Refining a nanobody against a Streptosporangiales plasmid stabilization protein

The target was a plasmid stabilization system protein from Streptosporangiales, or possibly one domain of it. Its site comprised an acidic helical face, the loop following it, and a nearby strand.

Target sequence: MKRRLLLDPAVRELLREAAPGLRTMIADTLLDLAEEPEPLAARPYGGIPDAFEIRAETFRLVYTRGAEHVSVWILQIDT

Starting nanobody: QVQLVESGGGLVQAGGSLRLSCAASGFTNGIREMGWYRQAPGKEREFVAAINARSGTTYYADSVKGRFTISRDNAKNTVYLQMNSLKPEDTAVYYCAVKRPRKQDSEESYTYWGQGTQVTVSS

Predicted starting complex, target first:
């Protein structure tokens, strides 16, 4: 079952401002997380239950896995 | 029924290159993601690289970024790890890892592991 994505307002703003190529890569990662919230690259975050971190080439995401949604708390873009 | 066949490990000098392969078979419901973990003696198994079968998106551990490249041959269900600029700290057993698509609303994610292939980098 595919989960819905809930993006923190700050995450939405960063995504809106990102260069088109980077925005596409981040969007693809987010869609992958909606289908599988625990990919091979995911690591537990901050000792918080169901919270994970995933590090891609030029960005990092912190999110939580819920029953029906993935809630994205942090997007950090490497400049 | 499922099978992961790893190859390409060996002994190499620091600065050298190796290419690991992992051929997956028996995954009749498909493959969601393929990747590599490694384990050095006395250490916990750690993530190296992964590629998502849907998006083609790749992920790398910080320690290998810029030196290792993961790629996939969809026609053969084979994943590769090209390892360049190898360092003694890359010495480990490298394990192929595969996740399949979820069939139901399961809480637990399951990872299939290969038997591992030894990579030894001498100084």
């Amino acid at each position: 079952m595919k989960r819905r994505l809930l993006l923190d307002p700050a995450v939405r703003e960063l995504l809106r401002e990102a260069a088109p190529g980077l925005r596409t890569m981040i969007a693809d990662t987010l869609l992958d997380l909606a289908e599988e919230p625990e990919p091979l690259a995911a690591r537990p975050y901050g000792g918080i239950p169901d919270a994970f971190e995933i590090r891609a080439e030029t960005f990092r995401l912190v999110y939580t896995r819920g029953a029906e949604h993935v809630s994205v708390w942090i997007l950090q873009i490497d400049t | 029924q499922v099978q992961l066949v790893e190859s390409g490990g060996g002994l190499v000098q620091a600065g050298g290159s190796l290419r690991l392969s992992c051929a997956a078979s028996g995954f009749t419901n498909g493959i969601r993601e393929m990747g590599w973990y490694r384990q050095a003696p006395g250490k916990e198994r750690e993530f190296v690289a992964a590629i998502n079968a849907r998006s083609g998106t790749t992920y790398y551990a910080d320690s290998v970024k810029g030196r290792f490249t993961i790629s996939r041959d969809n026609a053969k269900n084979t994943v590769y790890l090209q390892m360049n600029s190898l360092k003694p700290e890359d010495t480990a057993v490298y394990y192929c890892a595969v996740k399949r698509p979820r069939k139901q609303d399961s809480e637990e994610s399951y990872t299939y592991w290969g038997q591992g292939t030894q990579v030894t980098v001498s100084s």

Numbering runs sequentially along each chain, without an antibody scheme. All structures and outcomes here were computed, and none was measured in an assay.

At the start, the binder's E33, Y37, F47, A50, A97 and K99 surrounded the target's loop residue L40. In CDR2, N52, R54 and S55 met target D32 on the helix, while Y59 reached the strand. This design was the first running best.

The first round swapped R to Y at position 54 and D to N at position 105. Predicted binding weakened relative to the running best. In CDR2, R54 had formed a salt bridge with target D32 and a hydrogen bond to the backbone of target D28, whereas neutral tyrosine only grazed D32. In CDR3, N105 slipped away from target M1. The lost charge pair was a plausible cause.

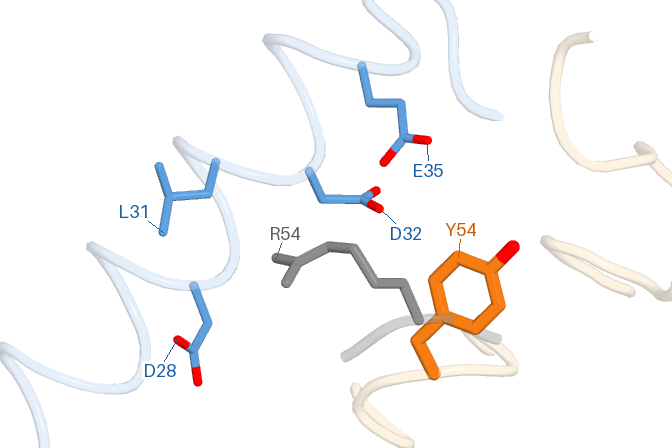
R to Y at binder position 54 near target D28 and D32, with the old side chain gray, the new one orange and target residues blue. Throughout, dashed lines are the polar contacts of just the one model drawn; the text goes by what most predictions agree on, which may be fewer bonds.

Next came K to H at position 99 and S to E at position 109, both in CDR3. This variant's predicted binding underperformed the running best. Histidine still lay against target P39 and L40, but E109 lost serine's hydrogen bond to target E36. One carboxylate would be a poor partner for another.

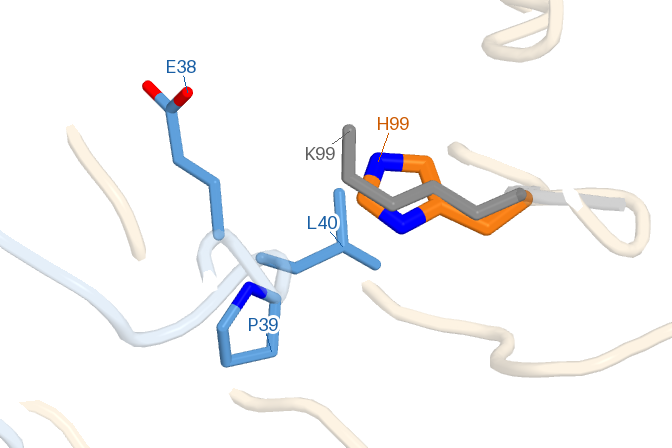
K to H at binder position 99, beside target P39 and L40.

Swapping K to R at position 99 and E to S at position 107 produced looser predicted binding. Arginine gained a salt bridge with target E36 and a backbone hydrogen bond at E38, but gave up P39. Position 107 made no lasting contact either way. Elsewhere, binder R32 and D105 lost packing, which may have outweighed the gains.

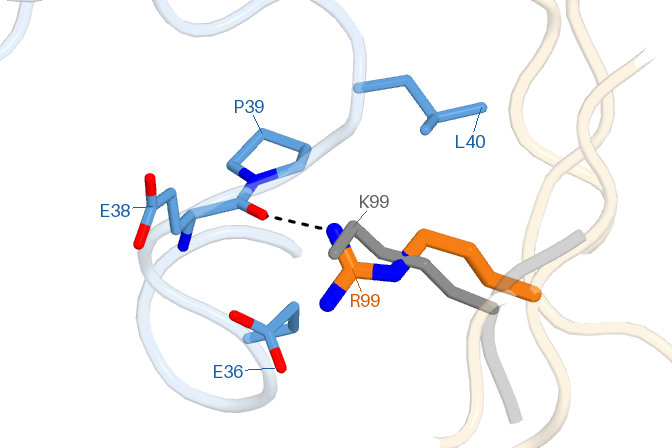
K to R at binder position 99, among target E36, E38, P39 and L40.

With R to S at position 54 and Y to R at position 59, predicted binding weakened sharply. No reliable complex emerged, so the new contacts were unknown. The swaps removed both the salt bridge to target D32 and the ring resting on target T29, A41, I54 and A56. Either loss could have mattered.

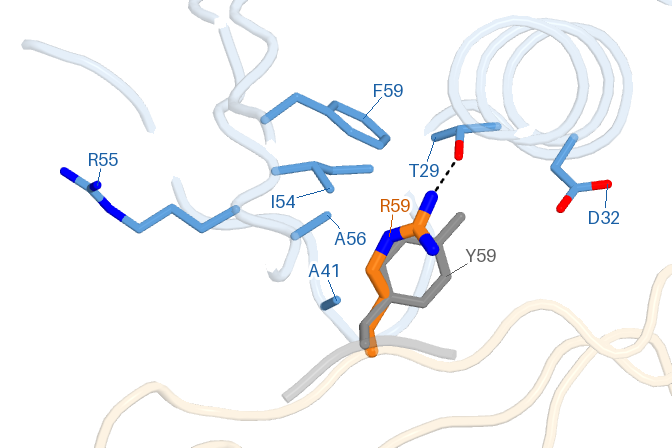
Y to R at binder position 59, near target T29, A41, I54 and A56.

The variant with S to Y at position 55 and K to M at position 99 fell short of the running best in predicted binding. Tyrosine traded serine's hydrogen bond to target D32 for packing on D28. Methionine kept lysine's contacts, but binder Y37 and A50 stopped packing against target L40, suggesting a disturbed fit around the loop.

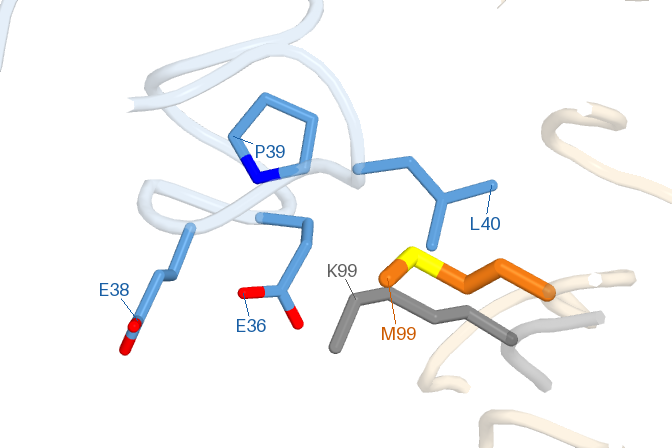
K to M at binder position 99, beside target P39 and L40.

Swapping T to I at position 57 and Q to E at position 104 gave tighter predicted binding. In CDR2, threonine had only brushed the helix, whereas isoleucine packed against target M25, a good hydrophobic match. In CDR3, E104 reached target M1, where glutamine had made no stable contact. Their shares could not be separated, and both were carried forward.

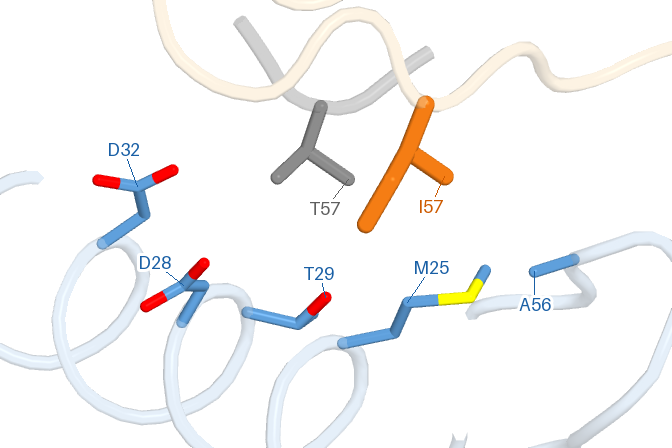
T to I at binder position 57, near target M25, D28 and T29.

The next round tried E to Y at position 33 and R to F at position 54. Predicted binding dropped steeply relative to the running best. In CDR1, Y33 reached target D32 and E36 but lost glutamate's hydrogen bond to the L40 backbone. F54 lost the salt bridge to target D32 and found no replacement. The new contacts apparently could not make up for those two polar links.

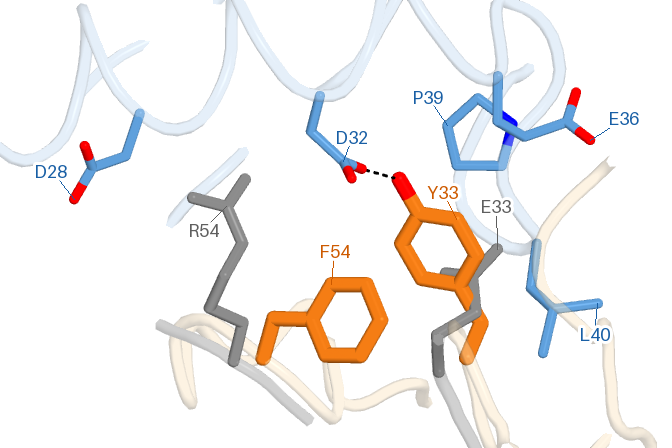
E to Y at binder position 33 and R to F at 54, with target D32, E36, P39 and L40.

A variant combining Y to H at position 59, K to Y at position 103 and D to Y at position 105 was predicted to bind far less well than the running best. Histidine hydrogen-bonded to the target's R55 backbone but kept only A41 of tyrosine's packing partners. Neither CDR3 tyrosine engaged the target, so the smaller, more polar ring at 59 was the likeliest cause.

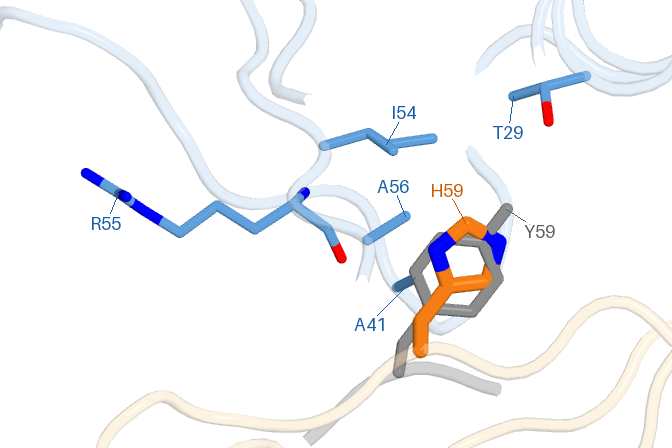
Y to H at binder position 59, near target A41, I54, R55 and A56.

Swapping E to D at position 33 and N to S at position 52 tightened predicted binding, and both were kept. The shorter side chains preserved their contacts, D33 with target P39 and L40, and S52 with target D32. Meanwhile binder R32 shifted to pack on target E35, hydrogen-bond to its backbone and form a salt bridge with E36. The shortening may have let this neighbor settle.

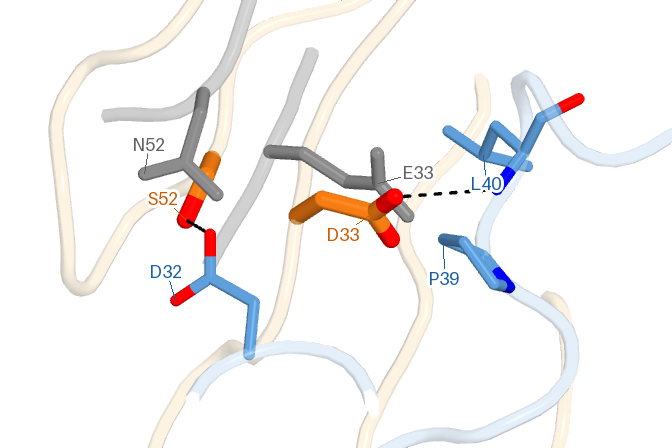
E to D at binder position 33 and N to S at 52, with target D32, P39 and L40.

With N to S at position 29, R to I at position 32 and D to G at position 105, predicted binding was essentially unchanged, and the running best stayed. In CDR1, isoleucine still packed on target E35 and E36 without arginine's polar bonds, while S29 and G105 made no stable contact. Binder R54 traded its links to target D28 for a salt bridge with E35. Packing at 32 seemed to matter more than charge.

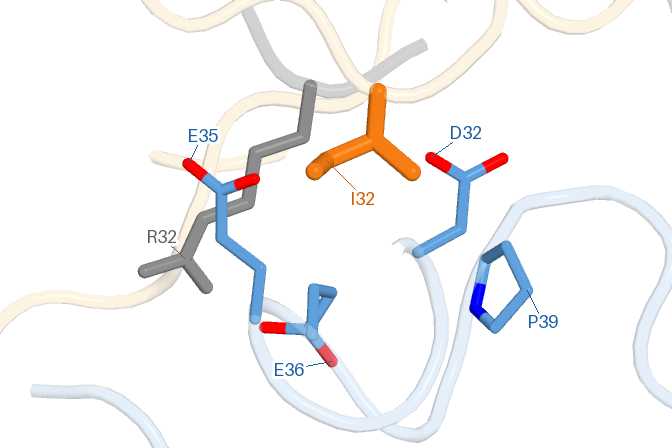
R to I at binder position 32, beside target E35 and E36.

The variant with R to A at position 32 and R to L at position 100 trailed the running best in predicted binding. Alanine lost all of arginine's contacts with target E35 and E36, probably being too short to reach. In CDR3, L100 merely skimmed target E36, where R100 had made no lasting contact.

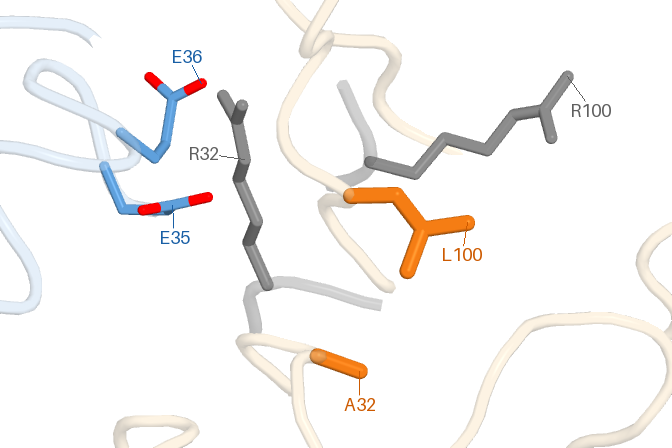
R to A at binder position 32 and R to L at 100, with target E35 and E36.

Swapping S to K at position 52 and T to H at position 111 produced much looser predicted binding. Lysine replaced serine's hydrogen bond to target D32 with a salt bridge, and H111 in CDR3 packed on target L40, which threonine had only grazed. However, binder R32 moved from target E36 toward D32. The larger side chains may have crowded the interface despite their attractive contacts.

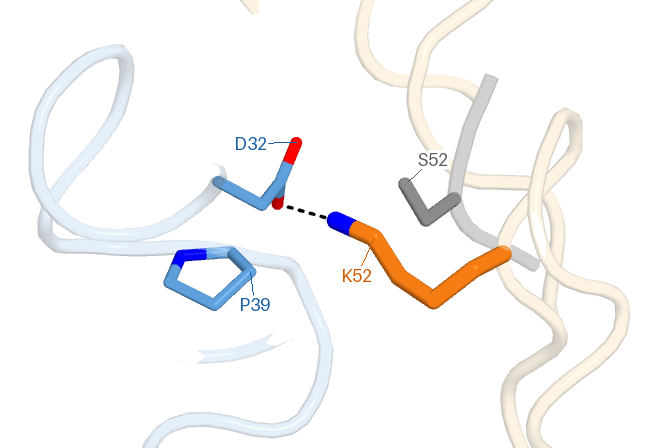
S to K at binder position 52, near target D32 and P39.

After R to L at position 32 and G to L at position 35, predicted binding weakened greatly, and no dependable pose was found. Binder G35 in CDR1 had sat just beside target L40. Since isoleucine had been tolerated at 32, the stronger suspicion was that leucine at 35 filled space L40 needed.

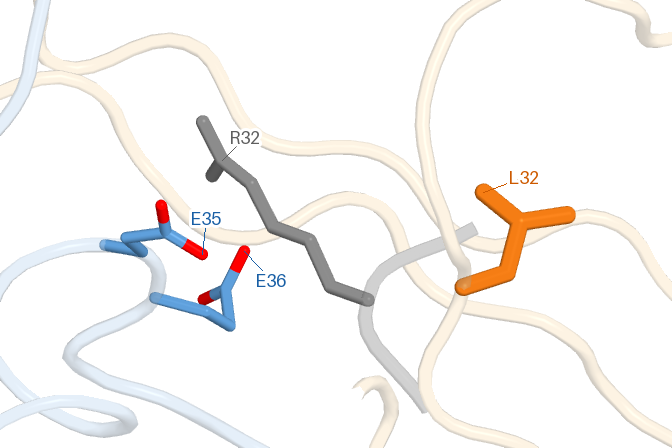
R to L at binder position 32, laid onto the earlier design's pose, with target E35 and E36.

The variant with D to E at position 105 and S to E at position 109 underperformed the running best in predicted binding. E105 lost a marginal contact with target M1. E109 again gave up the hydrogen bond to target E36 and now sat near target E38, suggesting repulsion. Binder R32 also lost its polar bonds.

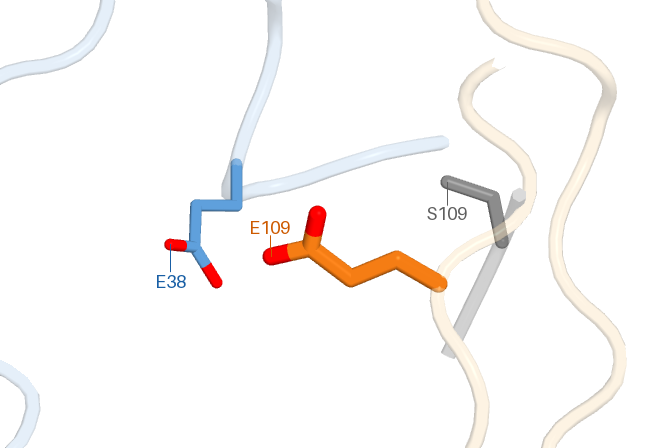
S to E at binder position 109 near target E38, with the old binder laid onto the new pose.

Swapping G to S at position 30, R to L at position 100 and D to G at position 105 gave tighter predicted binding, and all were carried forward. Positions 30 and 100 held no target contact before or after, and 105 still only brushed target M1, so the contacts did not explain the gain. The tolerance of L100 did suggest that A32 had caused that earlier pair's decline.

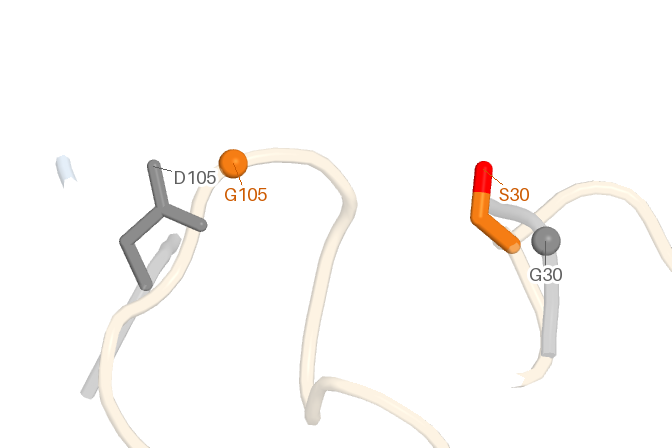
D to G at binder position 105 and G to S at 30, with the old binder laid onto the new pose and no target residue close enough to draw.

With D to E at position 33, G to R at position 35 and G to N at position 105, predicted binding fell far below the running best. No trustworthy complex was modelled. Glutamate at 33 had been compatible with earlier designs and 105 was peripheral, which pointed again to bulk at 35, beside target L40.

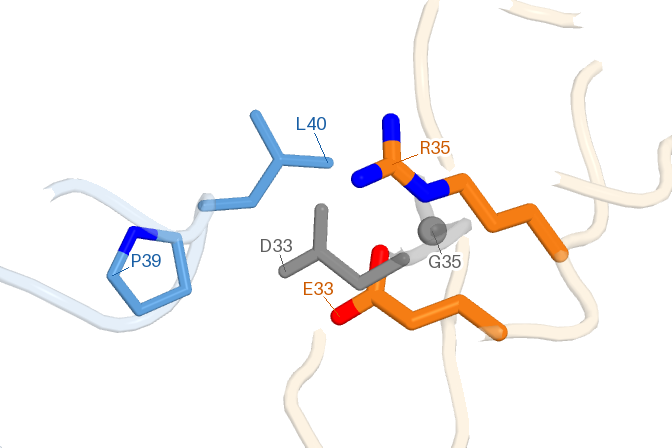
D to E at binder position 33 and G to R at 35, with target P39 and L40.

The variant with M to I at position 34 in CDR1 and V to I at position 98 in CDR3 paralleled the running best in predicted binding and was not adopted. Both original residues had only skimmed target L40. I34 still did and I98 did not, so these conservative swaps changed little at the interface.

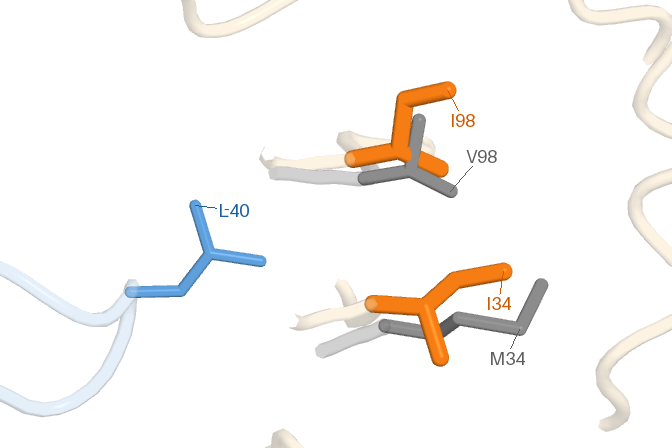
M to I at binder position 34 and V to I at 98, with target L40.

The overall best design carried S30, D33, S52, I57, L100, E104 and G105. Its modelled interface was confident, and its predicted binding was far better than the start's.

Final nanobody: QVQLVESGGGLVQAGGSLRLSCAASGFTNSIRDMGWYRQAPGKEREFVAAISARSGITYYADSVKGRFTISRDNAKNTVYLQMNSLKPEDTAVYYCAVKLPRKEGSEESYTYWGQGTQVTVSS

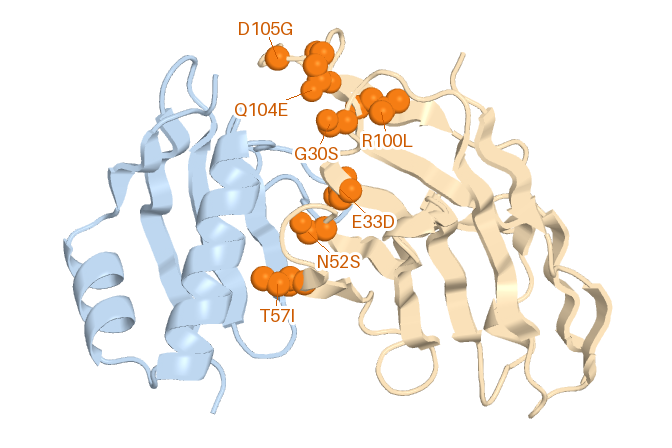
The whole final complex, with the target pale blue, the binder pale orange and side chains that differ from the start as orange spheres.

The predictions favored enclosing target L40 with binder Y37, F47, A50, A97 and K99, with D33 bonding to its backbone and glycine at 35 leaving room. Along the acidic helix, they favored R54 for target D28 and D32, small hydrogen-bonding serines at 52 and 55, and a side chain at 32 large enough to pack on target E35 and E36. Binder I57 suited target M25, Y59 covered the strand, and S109 partnered target E36. Because swaps came in groups, these preferences remained inferences. The predictions argued against bulk at 35 or 52, glutamate at 109, alanine at 32, and replacing R54, Y59 or K99, even when a replacement offered a new salt bridge.